# Computed mutations in an antibody Fv against an Rrf2 family transcriptional regulator

The target is an Rrf2 family transcriptional regulator from Eubacteriales, and the binder is an antibody Fv made of a VH and a VL.

Target sequence: MKISAKGKYGLAAMIFIAQQPADECITVLRISETLDISKIYLEQVFALLKKAELVISIKGSSGGYRLSKQSKEITAFDILNAVDVSLFETTDKNISDKASYISKALDEILWKEFDNTIVKYFTGITLYELADASSKNQAGKEIMYYI

Starting design: VH: EVQLQQSGPELVQPGASVKISCKTSGYIFSHDAFHWVKQSHGKSLEWIGGIKLSNGDTSYKQSFKDKATLTVDKSSSTAYMELNSLTSEDSAVYYCATTMDDYWGQGTLVTVSA VL: DILLTQSPAILSVSPGERVSFSCRASQSVSYSLHWFQQRINGSPRLLIEYASRENSGIPSRFSGSGSGTDFTLTINSVESEDIADYYCQQNYSYPYTFGSGTKLEIK

Predicted complex (target, then binder):
């Protein structure tokens, strides 16, 4: 299992926004420059995040994005499901019409449990936790440079 | 298999406090949360709040902020909910559940008698 | 608070019938809507998560659909063991809320 570039950049962008003051609108350009991620690619990611109602877009010259709700209310599953849909798609269950008894056994014992466990794992991790950890790591690094 | 075992029924007087335990057996993730739910007789389910096992971070429904206190003991994988200043309106079955509410305790009946 | 309105309050059907439960949210919850079964004297049991994802161990006769504000739980062929109360629940935003429930009765 491999998380796509959209998944990685969606998580990174949301963590960055969550680290900023809640009333601040954050532009795609600022995220692109700060994280060294293509602006065009981030625009695609934010279109998906907005469609999933995880961010609100603010129009105008001072516009950008902010979280639609508190970072404690947003999970890693919410973000990944919005930008990396194939990650949580169920495995194609049909091997062949003649092998339906094998496909059924795999689905009942292996794939259903695995898929549900993965969703539960990511649902347990909040954007708040990720942003808090990122902020602590950033502060620790800055202290090292000045000591 | 994950199981959640709650403490037994409580019969208490108005104004008292009660502390309900919810102990897990089986594997749960270190970042799992426990959620607490109230069900009054013949009524729907009402979310009280949740607590993260790993660090004790809490969230509460506003109406329960002064009524309920959630804690965890990481070493025993046990969640606790304390209800204070009990009134007859607090008489209900209280459930604990894991993240995504996919595992539930058996419920703890709290009865506040006059 | 996001209000979840379930209708009807009671469904009475015969074994083998197809039945649908409705849940309507007062504002969009995206796909963050989940369905629970509660048999008499039992704890709630997760049936469907995120509108349409079947929980592990749930009979295939249960299915869910919808997004935003309108959601449906369907049992395509009701069995006697399905006698229970059914609740929808949203975890889109705090506070998490449940619907008032629909009781399923078998004629």

The structures and the binding effects described here were all computed, and none was measured. Residues are numbered sequentially along each chain.

## VH H31L/K52V

The first step changed two VH residues in the starting design, which served as the first baseline. H31, in CDR-H1, used its side chain to hydrogen-bond the backbone of target Y121 and packed against Y121, G124 and I125. K52, in CDR-H2, hydrogen-bonded the backbone of target G124 and formed a salt bridge with E129. H31L and K52V replaced both with nonpolar side chains.

It was binding to the target that was assessed for H31L/K52V, and the variant was predicted to bind far less strongly than the baseline, which stayed as it was. The model gave no reliable placement for either new side chain, so there are no new contacts to read. A likely contributor is that valine has no positive charge to offer E129.

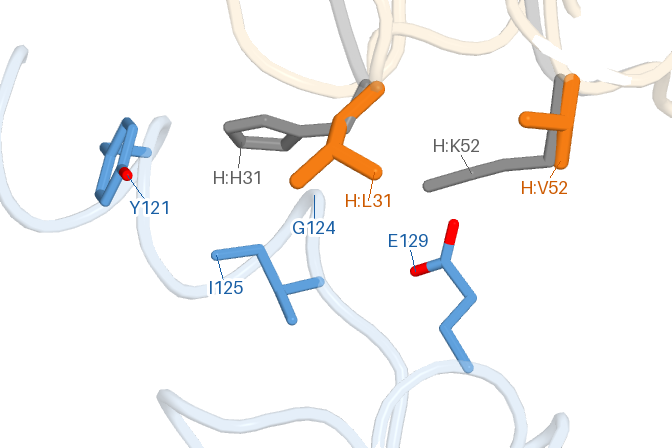
VH H31L and K52V near target residues Y121, G124, I125 and E129, with the old side chains in gray, the new ones in orange and the target's residues in blue. The close-ups each come from a single predicted structure, whose polar contacts are dashed; the text goes by what most predictions agree on, which may be fewer bonds.

## VL Y50D/S56Q

The next step moved to CDR-L2 of the VL. Y50 packed on target F77 and V119 and hydrogen-bonded T123, while S56 hydrogen-bonded E113. Y50D put a small acid in place of the aromatic ring, and S56Q lengthened a polar side chain.

If I had to sum up Y50D/S56Q in a word, it would be worse, and by a wide margin in the predictions. The baseline did not change. Again the modelled pose was too uncertain to say what D50 or Q56 touched. The probable problem is at position 50, where aspartate has no ring to set against F77 and V119, but the pair was not separated.

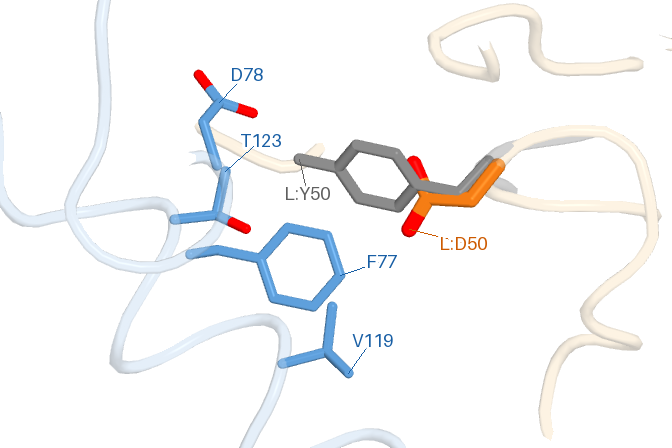
VL Y50D near target residues F77, D78, V119 and T123.

## VH D32N/VL S56R

This step paired one mutation from each chain. VH D32, in CDR-H1, only grazed target K120, and D32N removed its negative charge. VL S56 hydrogen-bonded E113, and S56R replaced it with a long, positively charged side chain.

Carrying D32N/S56R, the binder was predicted to be about unchanged in binding, so the baseline was kept. N32 held no lasting contact with the target. R56 formed a salt bridge with E113, packed on N116 and K120, and made a hydrogen bond to N116 through its own backbone. Elsewhere, VH T99 lost its packing on T123. R56 also sat close to K120, and that repulsion between like charges may have offset the attraction to E113.

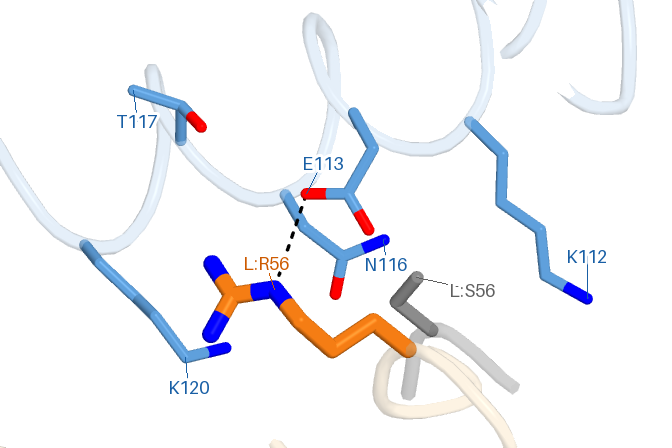
VL S56R near target residues K112, E113, N116, T117 and K120.

## VL S56M/Y94S

Two VL positions changed here. S56 again started from its hydrogen bond to target E113, and S56M made it larger and nonpolar. Y94, in CDR-L3, packed on E73 and hydrogen-bonded it through its own backbone, and Y94S cut that side chain down.

The likely effect of S56M/Y94S is that binding gets weaker, according to the predictions, and the baseline stood. M56 packed on K112, E113 and N116, a broader contact than serine had. S94 kept the backbone hydrogen bond to E73 but not the packing, and VL Y50 lost its packing on V119. The missing aromatic ring at position 94 is a plausible cause, though M56 cannot be ruled out.

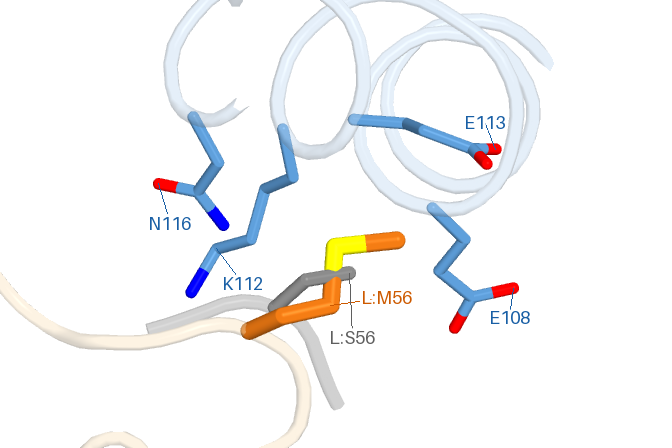
VL S56M near target residues E108, K112, E113 and N116.

## VL Y92L/S93T

Neighboring residues in CDR-L3 changed together. Y92 packed on target E53 and K69, and it made two hydrogen bonds, one from its side chain to the backbone of E53 and one from its own backbone to K69. S93 merely brushed K69 and E73. Y92L kept a nonpolar side chain but dropped the ring, and S93T was a small polar change.

Regarding the target, the Y92L/S93T variant was predicted to be a far worse binder than the baseline, which was retained. No trustworthy pose emerged for L92 or T93. The likelier culprit is leucine, which is nonpolar but lacks the flat aromatic face of tyrosine.

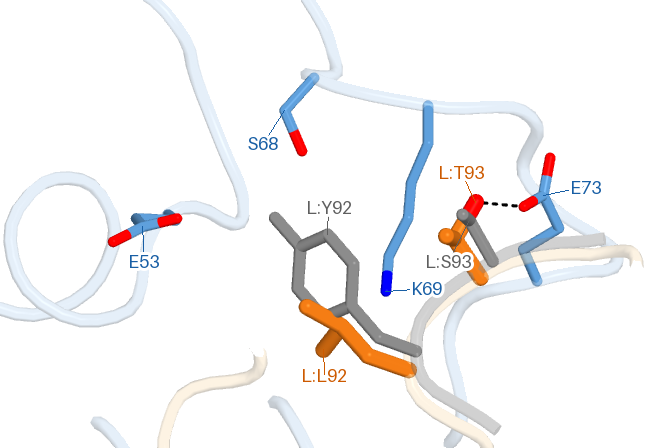
VL Y92L and S93T near target residues E53, S68, K69 and E73.

## VL E54H/Y94R

E54, in CDR-L2, formed a salt bridge with target K112, and E54H removed that negative charge. Y94 packed on E73 and bonded to it through its backbone, and Y94R exchanged the ring for a long, positively charged side chain facing an acid.

Binding to the target was what was examined for E54H/Y94R, and the predicted result was a loss relative to the baseline, which therefore stayed in place. H54 had no persistent contact with the target. R94 kept both of the contacts tyrosine had made with E73, so the contacts at position 94 do not explain the loss. The absent ring may still matter there.

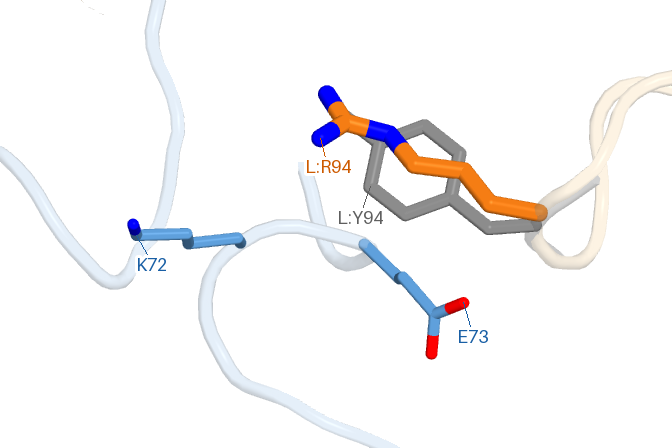
VL Y94R near target residues K72 and E73.

## VH D102A/VL S32A

VH D102, in CDR-H3, packed on target K120 and formed a salt bridge with it. VL S32, in CDR-L1, had only slight contact with D78. Both became alanine.

The D102A/S32A variant was assessed for binding to the target, and it was predicted to bind about as strongly as the baseline, which was not replaced. A102 still packed on K120 without the salt bridge, and A32 made no stable contact. VH T99 shifted its packing from T123 to K120, VL E54 gained a backbone hydrogen bond to N116, and VL N55 gained a hydrogen bond to K120. These new polar contacts may have made up for the lost charge pair.

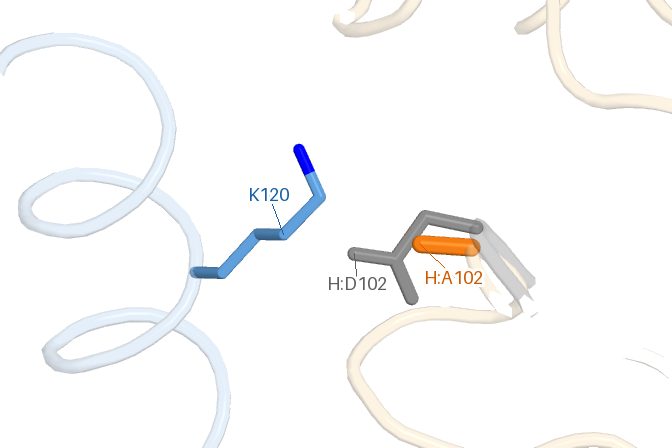
VH D102A near target residue K120.

## VH K52P/VL Y94L

VH K52 came up again, with its hydrogen bond to the backbone of target G124 and its salt bridge to E129. K52P replaced it with a rigid, uncharged residue. At VL Y94, which packed on and bonded to E73, Y94L substituted a nonpolar side chain without a ring.

In a word, K52P/Y94L was worse in the predictions, and the baseline held. P52 kept no steady hold on the target. L94 packed on both K72 and E73 and preserved the backbone hydrogen bond. There were gains elsewhere in the VL too: R53 packed on V119, while E54 (through its backbone) and S56 each hydrogen-bonded N116. None of this was enough, perhaps because proline cannot replace lysine's charge opposite E129.

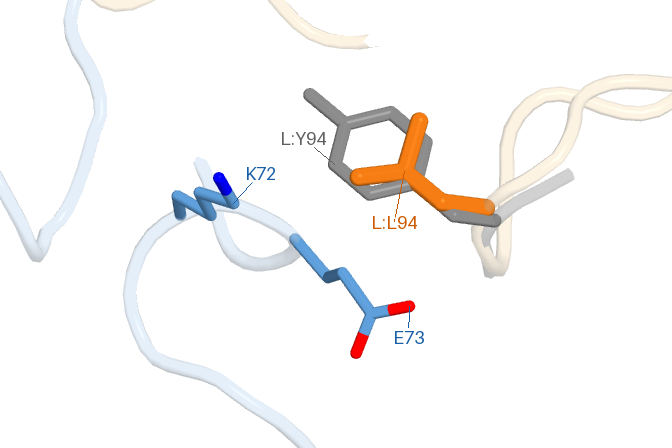
VL Y94L near target residues K72 and E73.

## VL E54K/Y94T

E54K reversed the charge of the residue that formed a salt bridge with target K112. Y94T replaced the tyrosine that packed on E73 with a small polar side chain.

Carrying E54K/Y94T, the binder was predicted to be impaired in binding, and the baseline went on unaltered. K54 had only a marginal contact with N116. T94 packed on E73, kept the backbone hydrogen bond and added a second hydrogen bond to the same residue. A likely reason for the loss is that K54 brings a positive charge toward K112, where like charges repel.

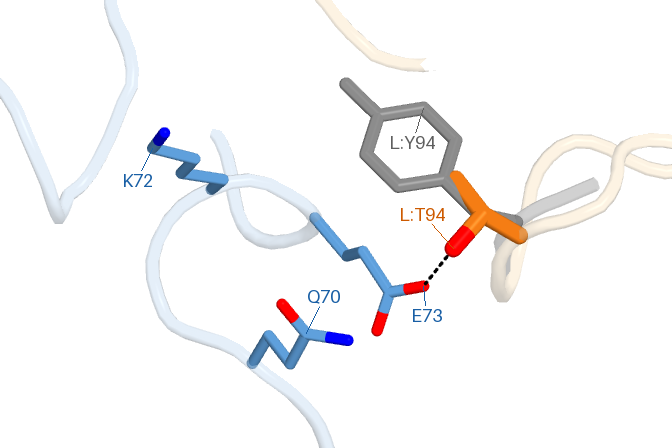
VL Y94T near target residues Q70, K72 and E73.

## VH D102W/VL Y50T

D102W put a large aromatic residue where VH D102 had packed on and formed a salt bridge with target K120. Y50T replaced the VL tyrosine that packed on F77 and V119 and hydrogen-bonded T123 with a much smaller polar residue.

The likely effect of D102W/Y50T is that binding gets much weaker, so the baseline was left alone. The modelling did not settle on a dependable position for W102 or T50. Threonine keeps a hydroxyl but has no ring for F77 and V119, which may be the main cost. How much W102 contributed is unknown.

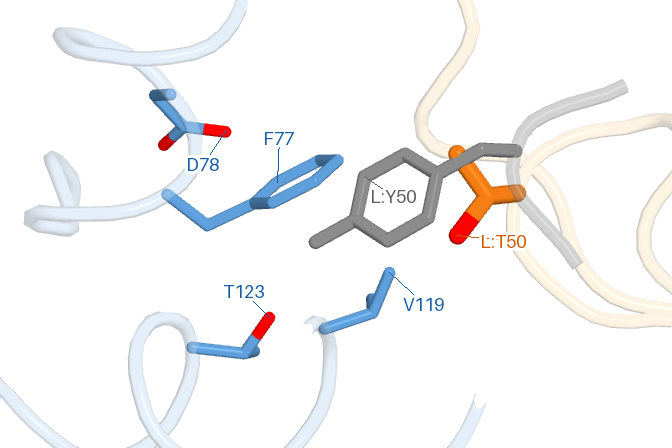
VL Y50T near target residues F77, D78, V119 and T123.

## VL E54S/Y92F

E54S removed the charge that paired with target K112 but left a small polar side chain. Y92F took away only the hydroxyl of a tyrosine that packed on E53 and K69, bonded to the backbone of E53 and bonded to K69 through its own backbone.

Regarding the target, the E54S/Y92F variant was predicted to be about as good a binder as the baseline, which remained the reference. S54 made a backbone hydrogen bond to N116 in place of the salt bridge. F92 kept the packing on E53 and K69 and the backbone bond to K69, losing only the side-chain hydrogen bond to E53. The retained aromatic ring probably explains much of the tolerance at position 92.

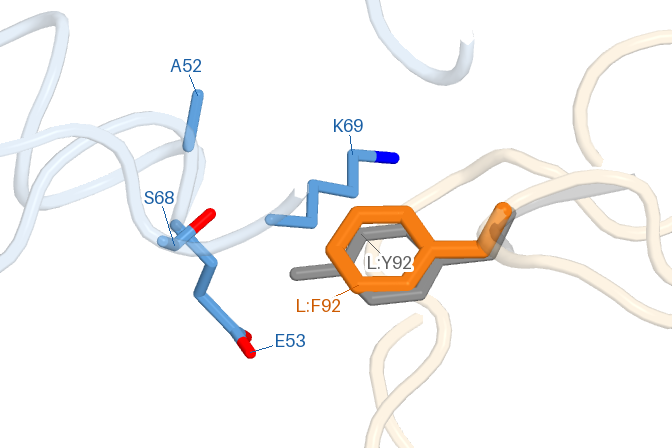
VL Y92F near target residues A52, E53, S68 and K69.

## VL Y92I/S93D

Positions 92 and 93 of the VL changed together once more. Y92 had its packing on target E53 and K69 and its two hydrogen bonds, and S93 lay at the edge of K69 and E73. Y92I brought in a branched nonpolar side chain, and S93D a negative charge.

Binding to the target was examined for Y92I/S93D, and the predicted result was a large loss relative to the baseline, which was kept. The model offered no firm pose for I92 or D93. Isoleucine, like leucine, is nonpolar without being aromatic, which may be why it suits this spot poorly. Any effect of D93 is hidden by its partner.

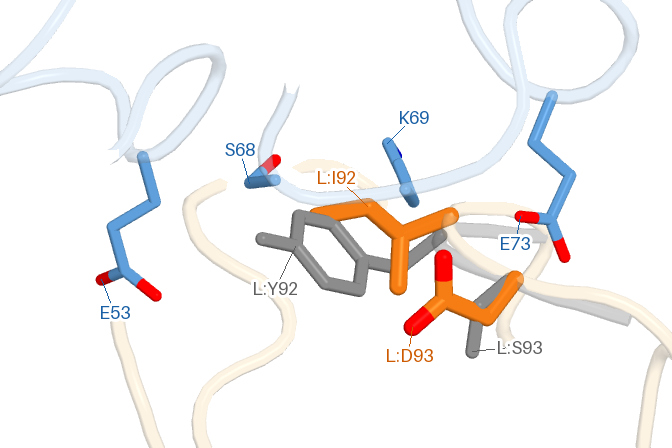
VL Y92I and S93D near target residues E53, S68, K69 and E73.

## VH M100L/VL Y92W

VH M100, in CDR-H3, packed on target T123, and M100L swapped one nonpolar side chain for another. Y92W replaced the VL tyrosine at the E53 and K69 contact with the largest aromatic residue.

Assessed for binding to the target, the M100L/Y92W variant was predicted to bind more strongly than the baseline, and it became the new baseline. L100 packed on K120 as well as T123. W92 packed on E53, L54 and K69 and kept its backbone hydrogen bond to K69, though the side-chain bond to E53 was gone. VL R53 also gained packing on V119. Tryptophan's larger aromatic surface may have helped, but the two mutations were never tested apart.

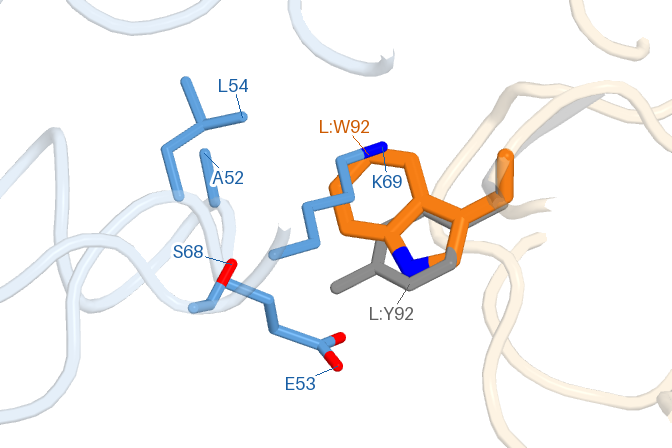
VL Y92W near target residues A52, E53, L54, S68 and K69.

## VL S93R/Y94F

Starting from that new baseline, this step changed the two VL residues after W92. S93 just skimmed target E73, and S93R made it long and positively charged. Y94 packed on E73 and held it with a backbone hydrogen bond, and Y94F removed only the hydroxyl.

Summed up in a word, S93R/Y94F was better in the predictions, and both mutations were carried forward. R93 packed on K69. F94 packed on K72 as well as E73 and kept the backbone bond, while VH F29 gained packing on T117. The aromatic ring retained at position 94 and the greater reach of arginine may both have contributed, and their shares cannot be separated.

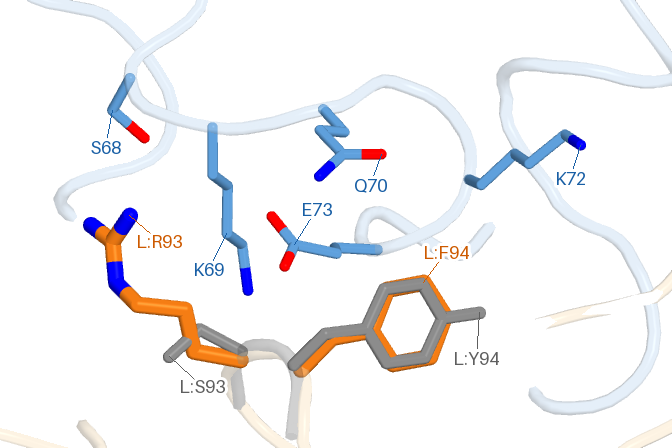
VL S93R and Y94F near target residues S68, K69, Q70, K72 and E73.

## VH H31N/VL S32R

H31N replaced the VH histidine that bonded to the backbone of target Y121 and packed on Y121, G124 and I125 with a smaller polar residue. S32R put a long, positively charged side chain at the VL position that had touched D78 only lightly.

Carrying H31N/S32R, the binder was predicted to be about unchanged in binding, so the baseline did not move. N31 packed only on G124. R32 formed a salt bridge with D78 and hydrogen-bonded the backbone of E73, but it sat near the like charge of K69. VL Y31 and VH L100 picked up contacts, while VH F29, D32 and T99 each lost one, including the salt bridge from D32 to K120. The new charge pair with D78 may have offset those losses.

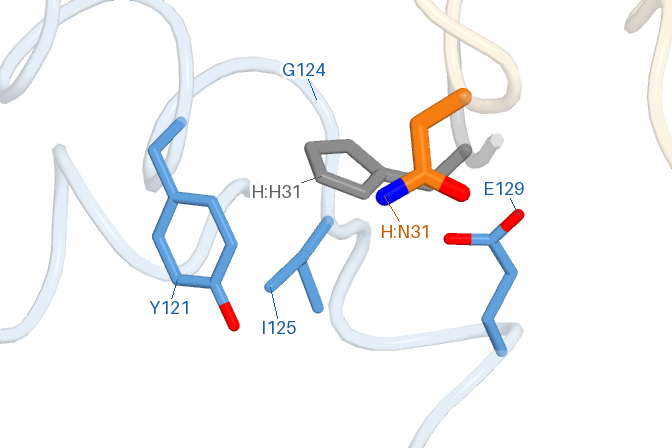
VH H31N near target residues Y121, G124, I125 and E129.

## VH D32E/A33I

Two adjacent CDR-H1 residues changed in this step. D32 formed a salt bridge with target K120 in the current baseline, and D32E kept the charge on a longer side chain. A33 had no lasting target contact, and A33I made it larger and more nonpolar.

The likely effect of D32E/A33I is that binding gets stronger, and the pair entered the baseline. E32 kept the salt bridge with K120, I33 came just within reach of G124, and VH T99 gained packing on K120. These are small changes, and they do not fully explain the predicted gain.

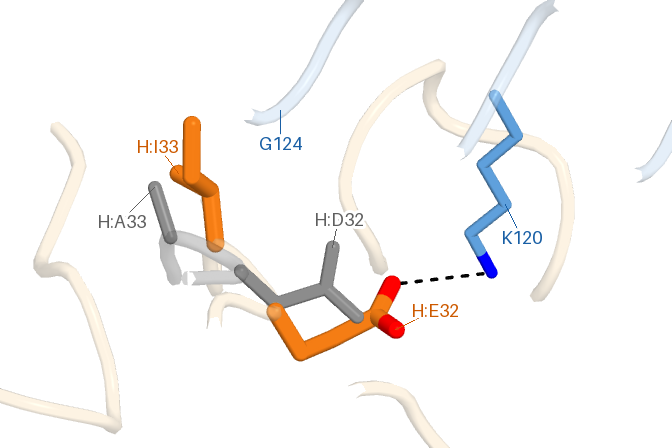
VH D32E and A33I near target residues K120 and G124.

## VH L100F/VL Y50R

L100F enlarged the VH residue that packed on target K120 and T123. Y50R replaced the VL tyrosine at F77, V119 and T123 with a long, charged side chain.

Regarding the target, the L100F/Y50R variant was predicted to be a far worse binder than the baseline, which was kept. F100 packed on V119 and T123 but no longer on K120. R50 still packed on F77 but lost V119 and the hydrogen bond to T123. VH T99 and VL R93 also lost packing, while VH T58 gained a backbone hydrogen bond to K72. The lost tyrosine ring is the likelier cause, though F100 may share in it.

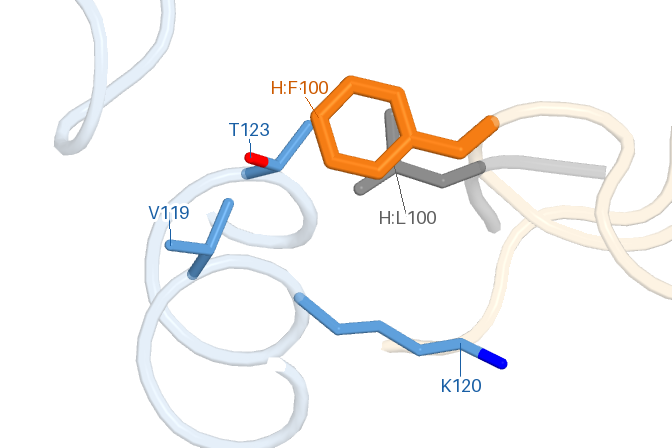
VH L100F near target residues V119, K120 and T123.

## The resulting design

The best design overall is the baseline left after D32E/A33I. It carries D32E, A33I and M100L in the VH and Y92W, S93R and Y94F in the VL, and it is predicted to bind far more strongly than the starting design.

Final design: VH: EVQLQQSGPELVQPGASVKISCKTSGYIFSHEIFHWVKQSHGKSLEWIGGIKLSNGDTSYKQSFKDKATLTVDKSSSTAYMELNSLTSEDSAVYYCATTLDDYWGQGTLVTVSA VL: DILLTQSPAILSVSPGERVSFSCRASQSVSYSLHWFQQRINGSPRLLIEYASRENSGIPSRFSGSGSGTDFTLTINSVESEDIADYYCQQNWRFPYTFGSGTKLEIK

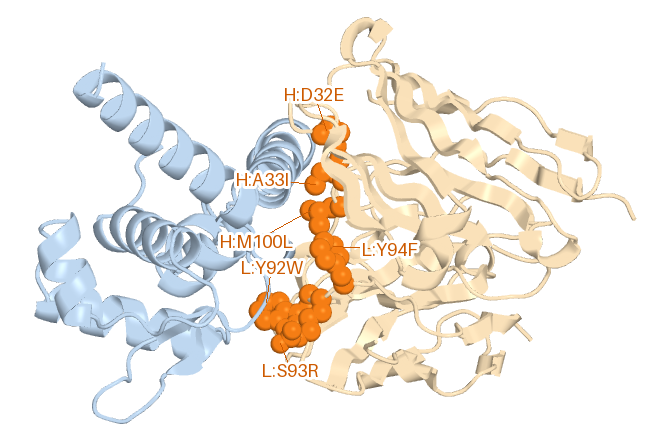
The whole final complex, with the target in pale blue, the binder in pale orange and the side chains that differ from the start shown as orange spheres.

## What this target wants from a binder

The predictions favor aromatic side chains at three VL positions. Position 50 should stay tyrosine, set against target F77, V119 and T123: aspartate, threonine and arginine each came with a large predicted loss, although always alongside a second mutation. Position 92, over E53 and K69, also wants a ring. Phenylalanine was tolerated and tryptophan was part of a gain, while leucine and isoleucine appeared in large losses. At position 94, beside K72 and E73, phenylalanine was part of a gain, and serine, arginine, leucine and threonine all appeared in losses.

Charge should complement the target. In the VH, K52 is worth keeping opposite E129, since valine and proline both came with losses, and an acid at position 32 suits K120. D102 also pairs with K120, but alanine was tolerated there. In the VL, E54 faces K112. Serine was tolerated at that position, so the salt bridge does not look essential, but a lysine there is best avoided.

Other positions are more forgiving or less certain. Leucine at VH 100 and arginine at VL 93 both arrived with gains, but neither was tested alone. VH H31 makes several contacts, yet asparagine was tolerated in its place. The predictions favor keeping the aromatic residues and the matched charges first, and adding reach around them second.